# Swapping side chains on a minibinder against a VOC domain protein

The target is a VOC domain-containing protein from the Nitrospinae/Tectomicrobia group, possibly just one domain of the full protein.

Target sequence: MGKIGPSGKGGIMGVIGGYHHVHIVSPDPEAVARWLGEFLGGEVTGREEPRGARNVIVRIGEAALSIRTPRPSDKIIETEGARPFGLDHICFLVDDLKAMVERMRAGGVEIAEEIFAHSGGSDAAFVVGPENVLFELIQKK

Starting 82-residue minibinder: MVSKNIYIDTAGLFAEANIFIENVKYTIYLVKATKFDEDKNEKYEVYVVSLYDKKGLQEDKDLKDLEEGFKIFEELIDKYSN

Here is the predicted structure of the unmutated complex.
């Protein structure tokens, strides 16, 4: 059911903001959080254990990611680099794409796609993070 | 082989150990975590020592203070490095 807004008018139920966060499932959430800190400037803001899964909560800029262990009910498949139908990548805006890509390369990060011209006058690149998660990095002009 | 890192206060991570035995890697962490008490509807903080292998979390223990945390951290290192 919808809620009545502050003005007293009826409204419709709906999404009230952008997406709140993304979850990454990992056998070692601390290792993923370290990677996010080292390469994407992530900051651990907390650790929680809801419903039997260890969660490490990481903030990257204004975005939140939660990295959790599998739950007993999860059906986890190791893909060996294959990409099933579903969520393809996570994208972040960055201030200096060239410097970030070179720093990531020097740190051993796989560069899936080198810097290219993106729509709207931006440059972009793709890198492979832990658990084969694909990250797109975009620098706006 | 065993490597050990001790931190004074790195965003709630206090210690990490990596144990490598015959192509098996174990990682042990000592962290501060938040849990939720459903009866009181309140969050509370604990120290957690946990052991991971490539399949994920294999064991952990909640402790009330950091001194006990380090004791259990060292005990797990001994358990998995022998």
């Amino acid at each position: 059911m919808g809620k009545i807004g502050p003005s007293g008018k009826g409204g419709i139920m709906g999404v009230i903001g952008g997406y709140h966060h993304v979850h990454i499932v990992s056998p070692d959430p601390e290792a993923v959080a370290r990677w996010l800190g080292e390469f994407l400037g992530g900051e651990v803001t907390g650790r929680e254990e809801p419903r039997g899964a260890r969660n490490v909560i990481v903030r990257i800029g204004e975005a939140a990611l939660s990295i959790r262990t599998p739950r007993p009910s999860d059906k986890i498949i190791e893909t060996e680099g294959a990409r099933p139908f579903g969520l393809d990548h996570i994208c972040f805006l960055v201030d200096d794409l060239k410097a970030m890509v070179e720093r990531m390369r020097a740190g051993g990060v796989e560069i899936a796609e080198e810097i290219f011209a993106h729509s709207g006058g931006s440059d972009a690149a793709f890198v492979v993070g832990p658990e084969n998660v694909l990250f797109e990095l975009i620098q706006k002009k | 082989m065993v490597s050990k890192n001790i931190y004074i206060d790195t965003a709630g991570l206090f210690a990490e150990a990596n144990i490598f035995i015959e192509n098996v890697k174990y990682t042990i962490y000592l962290v501060k975590a938040t849990k939720f008490d459903e009866d009181k509807n309140e969050k509370y903080e604990v120290y957690v020592v946990s052991l991971y292998d490539k399949k994920g979390l294999q064991e952990d223990k909640d402790l009330k203070d950091l001194e006990e945390g380090f004791k259990i951290f060292e005990e797990l290192i001994d358990k998995y490095s022998n």

The site on the target took in a loop and helix from Pro27 to Arg34, a stretch from Arg47 to Glu49, and loop residues Arg54, Thr69 and Pro70. Every structure and outcome here was computed, and none was measured. Each round altered the incumbent, meaning the best design so far, and swapped residues always belong to the binder.

## The face of the binder's sheet

In round 1, the binder bearing phenylalanine in place of Tyr29 was predicted to fall far short of the starting design. This strand tyrosine had hydrogen-bonded to the target's Asp28 while resting against Asp28 and Glu30. Without the hydroxyl, no reliable complex emerged, which suggests that this acidic patch needs a polar tip on the ring.

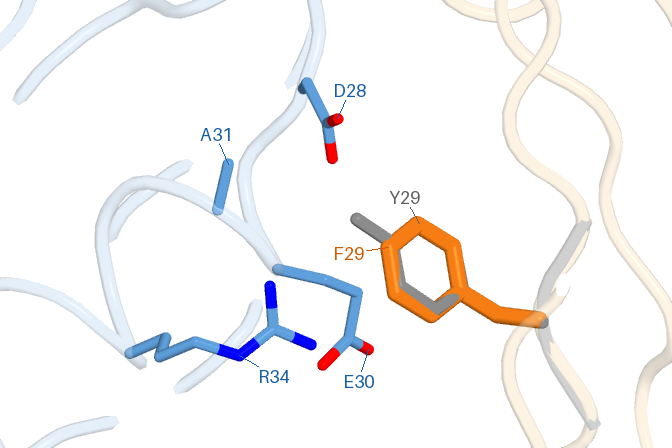
Phenylalanine in place of Tyr29, overlaid on the earlier pose by the target's Asp28 and Glu30, with the old side chain gray, the new one orange and target residues blue. Here and below, any dashes link polar atoms that lie close in one sampled model; some don't hold up in repeat predictions, and the text doesn't count them.

Where round 2 put leucine in place of Val48, predicted affinity dropped steeply. The valine, on the neighboring strand, had only grazed the target's Glu49 and Arg54, yet the variant found no convincing fit. Such light contacts don't explain the loss, though leucine may have suited the sheet poorly.

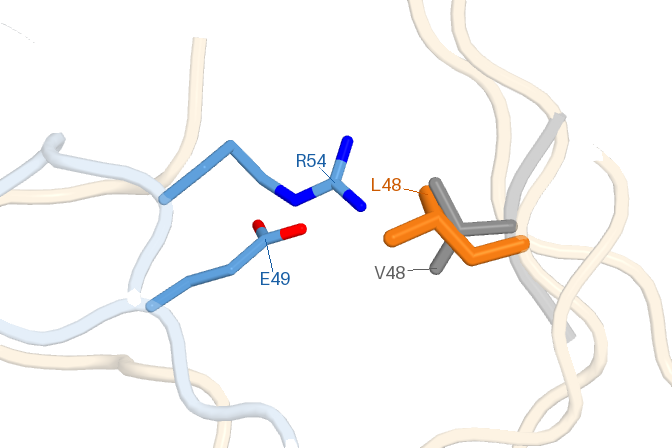
Leucine in place of Val48, overlaid on the earlier pose by the target's Glu49 and Arg54.

With tyrosine in place of Ser50 and phenylalanine in place of Lys55, the round 3 binder was expected to bind much worse. The strand serine had brushed the target's Arg54, and the loop lysine its Pro27. The docking became uncertain, and either new ring could have crowded the interface.

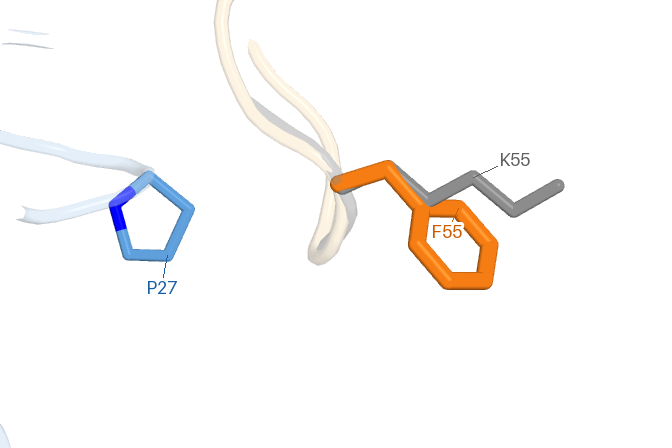
Phenylalanine in place of Lys55, overlaid on the earlier pose by the target's Pro27.

Round 4 combined alanine in place of Val31, arginine in place of Val48 and glutamine in place of Ser50, and computed affinity came back sharply down. Val31 had leaned on the target's Arg47, so alanine plausibly removed support while two longer side chains arrived near its Arg54. No dependable pose remained, and the three effects couldn't be separated.

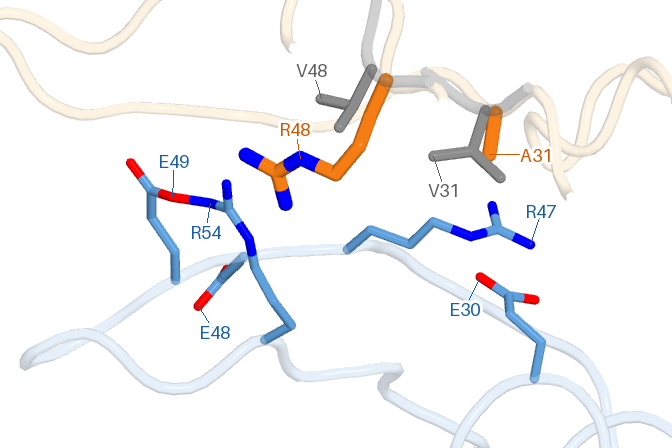
Arginine in place of Val48 and alanine in place of Val31, with the target's Arg47, Glu49 and Arg54.

## Around the strand pairing with the target's Arg47

After round 5 put aspartate in place of Thr34, predicted affinity was about the same, so the starting design stayed the incumbent. Both residues hydrogen-bonded to the target's Arg47 backbone to backbone, which probably explains the tolerance. Elsewhere, the binder's Asp62 gained a salt bridge with the target's Arg54, while the binder's Lys35 stopped packing against the target's Glu49.

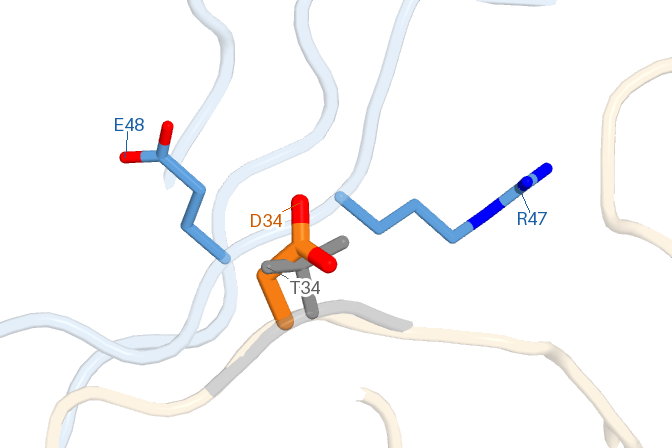
Aspartate in place of Thr34, beside the target's Arg47 and Glu48.

The round 6 binder, bearing valine in place of Ala33 and aspartate in place of Glu38, far outperformed the incumbent in the prediction and replaced it. Alanine had touched only the target's Arg47, whereas valine also reached Glu48 and Arg54. Valine suits a strand and can nestle against the carbon stems of charged side chains. Loop position 38 made no lasting contact either way, so valine is the likelier contributor, though it wasn't tested alone. The binder's Asp62 also no longer sat near the like-charged target Glu49, and Lys35 again lost its packing there.

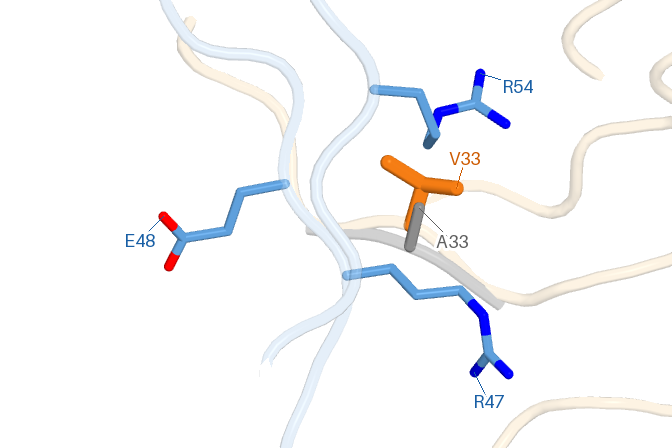
Valine in place of Ala33, among the target's Arg47, Glu48 and Arg54.

Where round 7 introduced methionine in place of Gly12, aspartate in place of Ser50 and tryptophan in place of Leu57, modelled affinity plunged. In the incumbent, the loop glycine's backbone hydrogen-bonded to the target's Arg47, and Ser50 now bonded to its Arg54. Leu57 skimmed the target's Pro27, Arg54 and Thr69. Aspartate beside an arginine sounds attractive, but the added bulk in two loops may have overwhelmed any benefit, and no credible complex formed.

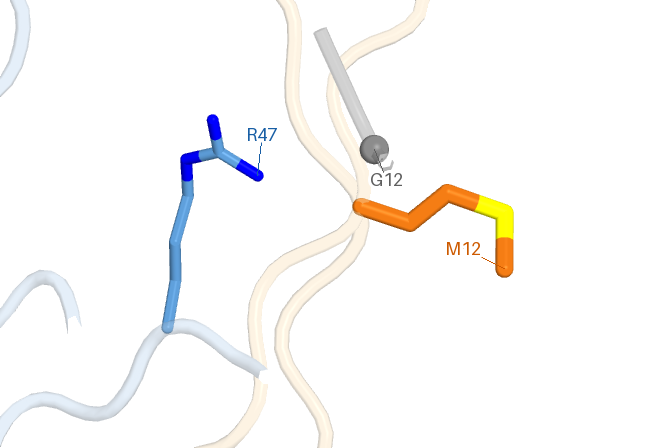
Methionine in place of Gly12, overlaid on the earlier pose by the target's Arg47.

Given phenylalanine in place of both Val33 and Tyr52, the round 8 binder was expected to bind far worse. It could not be placed on the target with confidence. A ring may have overfilled the space valine occupied among the target's Arg47, Glu48 and Arg54. However, strand residue Tyr52, which lay against the target's Asp28 and Pro29, lost its hydroxyl at the same time.

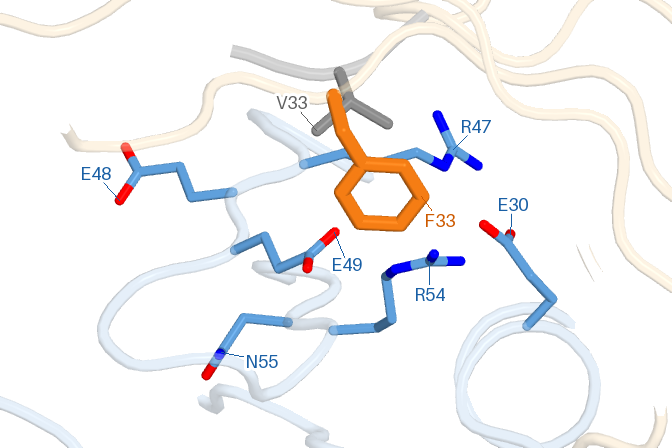
Phenylalanine in place of Val33, among the target's Arg47, Glu48 and Arg54.

## The interface rim and the helix beyond it

Round 9 paired asparagine in place of Thr27 with arginine in place of Val48, and computed affinity was down. Asparagine turned a glancing strand contact with the target's Asp28 into a hydrogen bond. Arginine formed a salt bridge with the target's Glu49 but pressed against its positively charged Arg54. The binder's Leu57 and Asp60 gained packing on that Arg54, while Val33 and Ser50 lost their hold on it, and Lys35 lost its bridge to the target's Glu49. The new contacts apparently didn't repay the ones displaced.

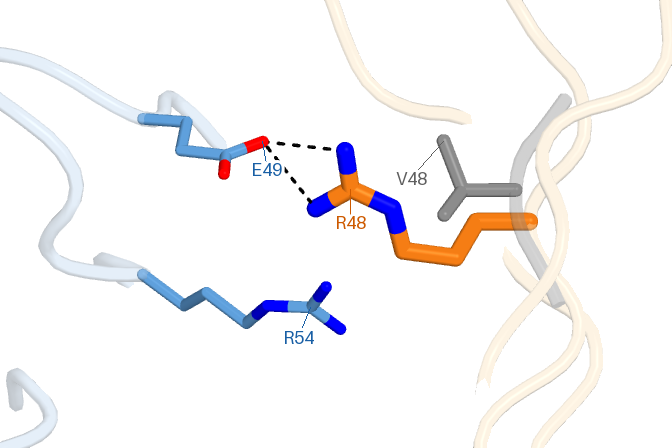
Arginine in place of Val48, by the target's Glu49 and Arg54.

After round 10 put methionine in place of Leu76, predicted affinity was higher, and this design became the incumbent. Neither side chain kept contact with the target from this helix position, so the contacts don't explain the gain.

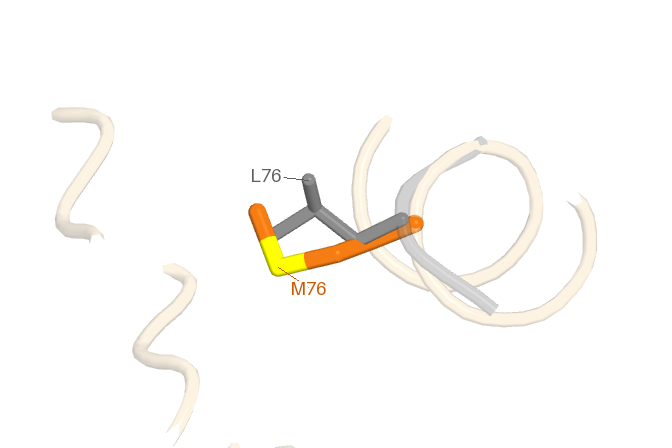
Methionine in place of Leu76, with no target residue close enough to draw.

In round 11, the binder bearing glutamate in place of Asp78 was modelled as roughly level with the incumbent, which stayed. The swap kept the negative charge at a helix position that engaged the target neither before nor after.

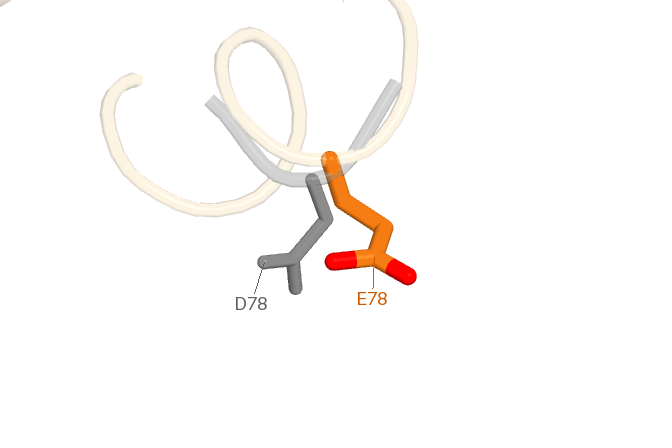
Glutamate in place of Asp78, with no target residue close enough to draw.

## The loop at the target's Arg47 and the nearby strands

Where round 12 placed valine in place of Ala11 and isoleucine in place of Gly12, predicted affinity fell heavily. Both original residues had made backbone hydrogen bonds to the target's Arg47, and alanine also touched its Val44. With two branched side chains, the loop perhaps couldn't approach as closely, and no trustworthy pose appeared.

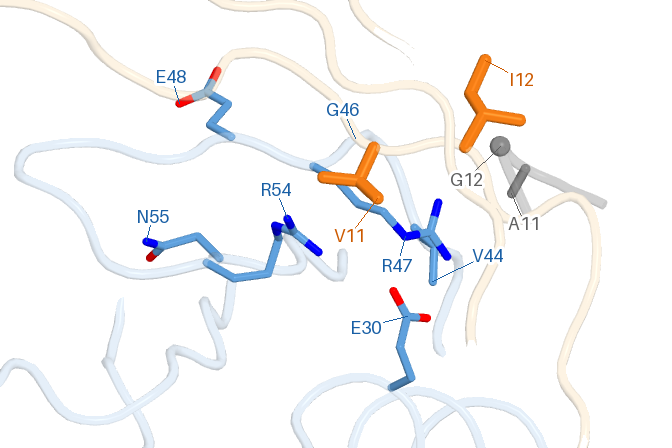
Valine in place of Ala11 and isoleucine in place of Gly12, overlaid on the earlier pose by the target's Val44 and Arg47.

With phenylalanine in place of Tyr29, proline in place of Thr34 and alanine in place of Tyr52, the round 13 binder was expected to bind much worse. Its docking was unresolved. Besides repeating the round 1 swap, it removed the ring covering the target's Pro27, Asp28 and Pro29. Proline, which has no backbone NH, could also have upset the strand pairing with the target's Arg47.

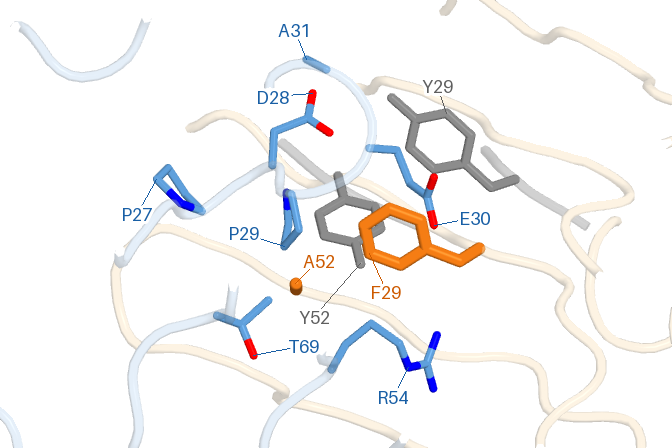
Phenylalanine in place of Tyr29 and alanine in place of Tyr52, with the target's Pro27 through Ala31.

Round 14 tested isoleucine in place of Gly12 alone, and computed affinity came back far down. This one swap was enough to leave the complex in doubt, whatever valine had done in round 12. Glycine's small size or backbone freedom probably permits the loop's bond to the target's Arg47, which would fit round 7 too.

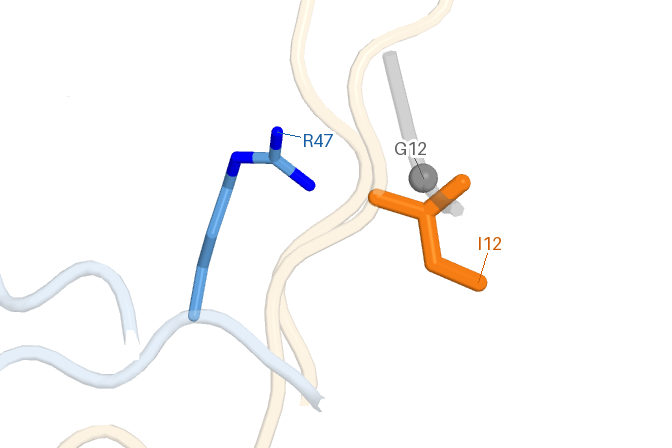
Isoleucine in place of Gly12, overlaid on the earlier pose by the target's Arg47.

After round 15 put phenylalanine in place of both Leu13 and Tyr29, predicted affinity was much lower. No secure pose was found. The loop leucine had only brushed the target's Arg34 and Arg47, and losing the tyrosine's bond to its Asp28 could account for the result, so little was learned about position 13.

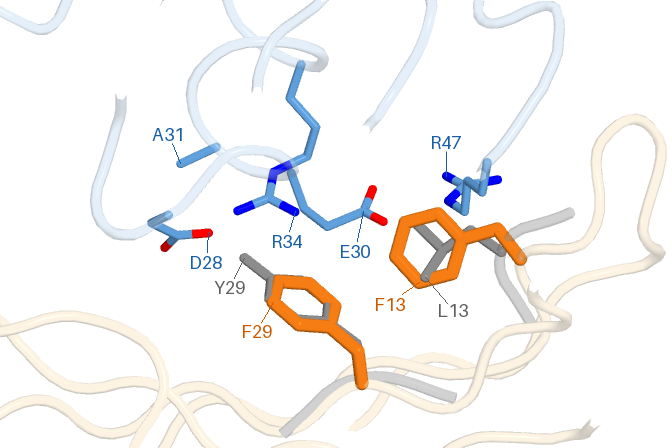
Phenylalanine in place of Tyr29 and Leu13, with the target's Asp28, Glu30, Arg34 and Arg47.

The round 16 binder, bearing proline in place of Ala11, glutamate in place of Phe36 and alanine in place of Val48, was predicted to outperform the incumbent and took over. Proline kept the backbone bond to the target's Arg47, lost the packing on its Val44, and may have stiffened the loop. Strand position 36 still had no sustained target contact, and Ala48 grazed the target's Arg54 as valine had. The contacts don't single out any swap for credit.

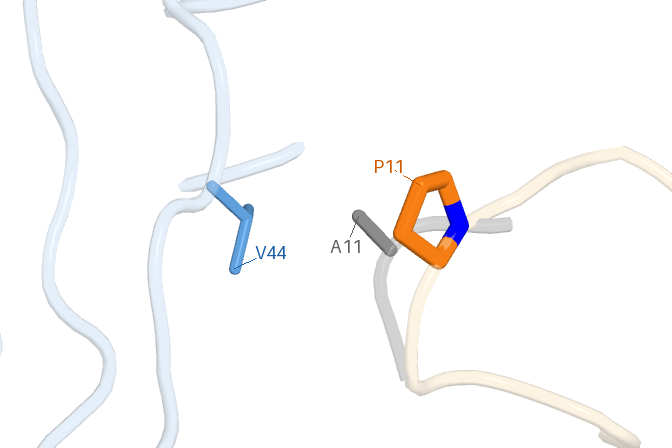
Proline in place of Ala11, near the target's Val44.

## The whole interface

The round 16 design was the best overall, with a confidently modelled interface and a predicted affinity far above the start. It carried Pro11, Val33, Glu36, Asp38, Ala48 and Met76.

Final sequence: MVSKNIYIDTPGLFAEANIFIENVKYTIYLVKVTKEDDDKNEKYEVYAVSLYDKKGLQEDKDLKDLEEGFKIFEEMIDKYSN

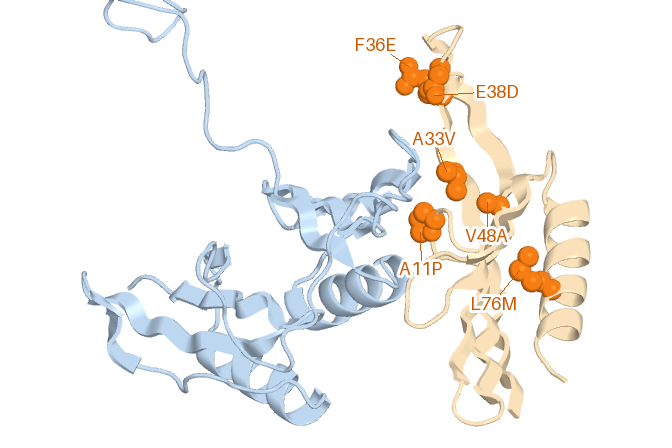
The final complex, with the target pale blue, the binder pale orange and side chains changed from the start as orange spheres.

The predictions favor a binder built around the target's Arg47, with backbone hydrogen bonds from positions 11, 12 and 34 and compact valines packing from 31 and 33. They favor glycine at 12, while 11 accepted alanine or proline and 34 accepted threonine or aspartate. At the target's Asp28, they favor a hydrogen-bonding tyrosine at 29, with the binder's Tyr52 lying over the adjacent Pro29.

Around that core, the final model paired the binder's Glu16 with the target's Arg34, Lys35 with the target's Glu49, and Ser50 and Asp60 with the target's Arg54. The clearest things to avoid were phenylalanine at 29, isoleucine at 12 and leucine at 48, each heavily penalized alone. Small residues looked safest at 48 and 50, and arginine at 48, a ring at 33 and proline at 34 remain suspect, though they were only tried alongside other swaps.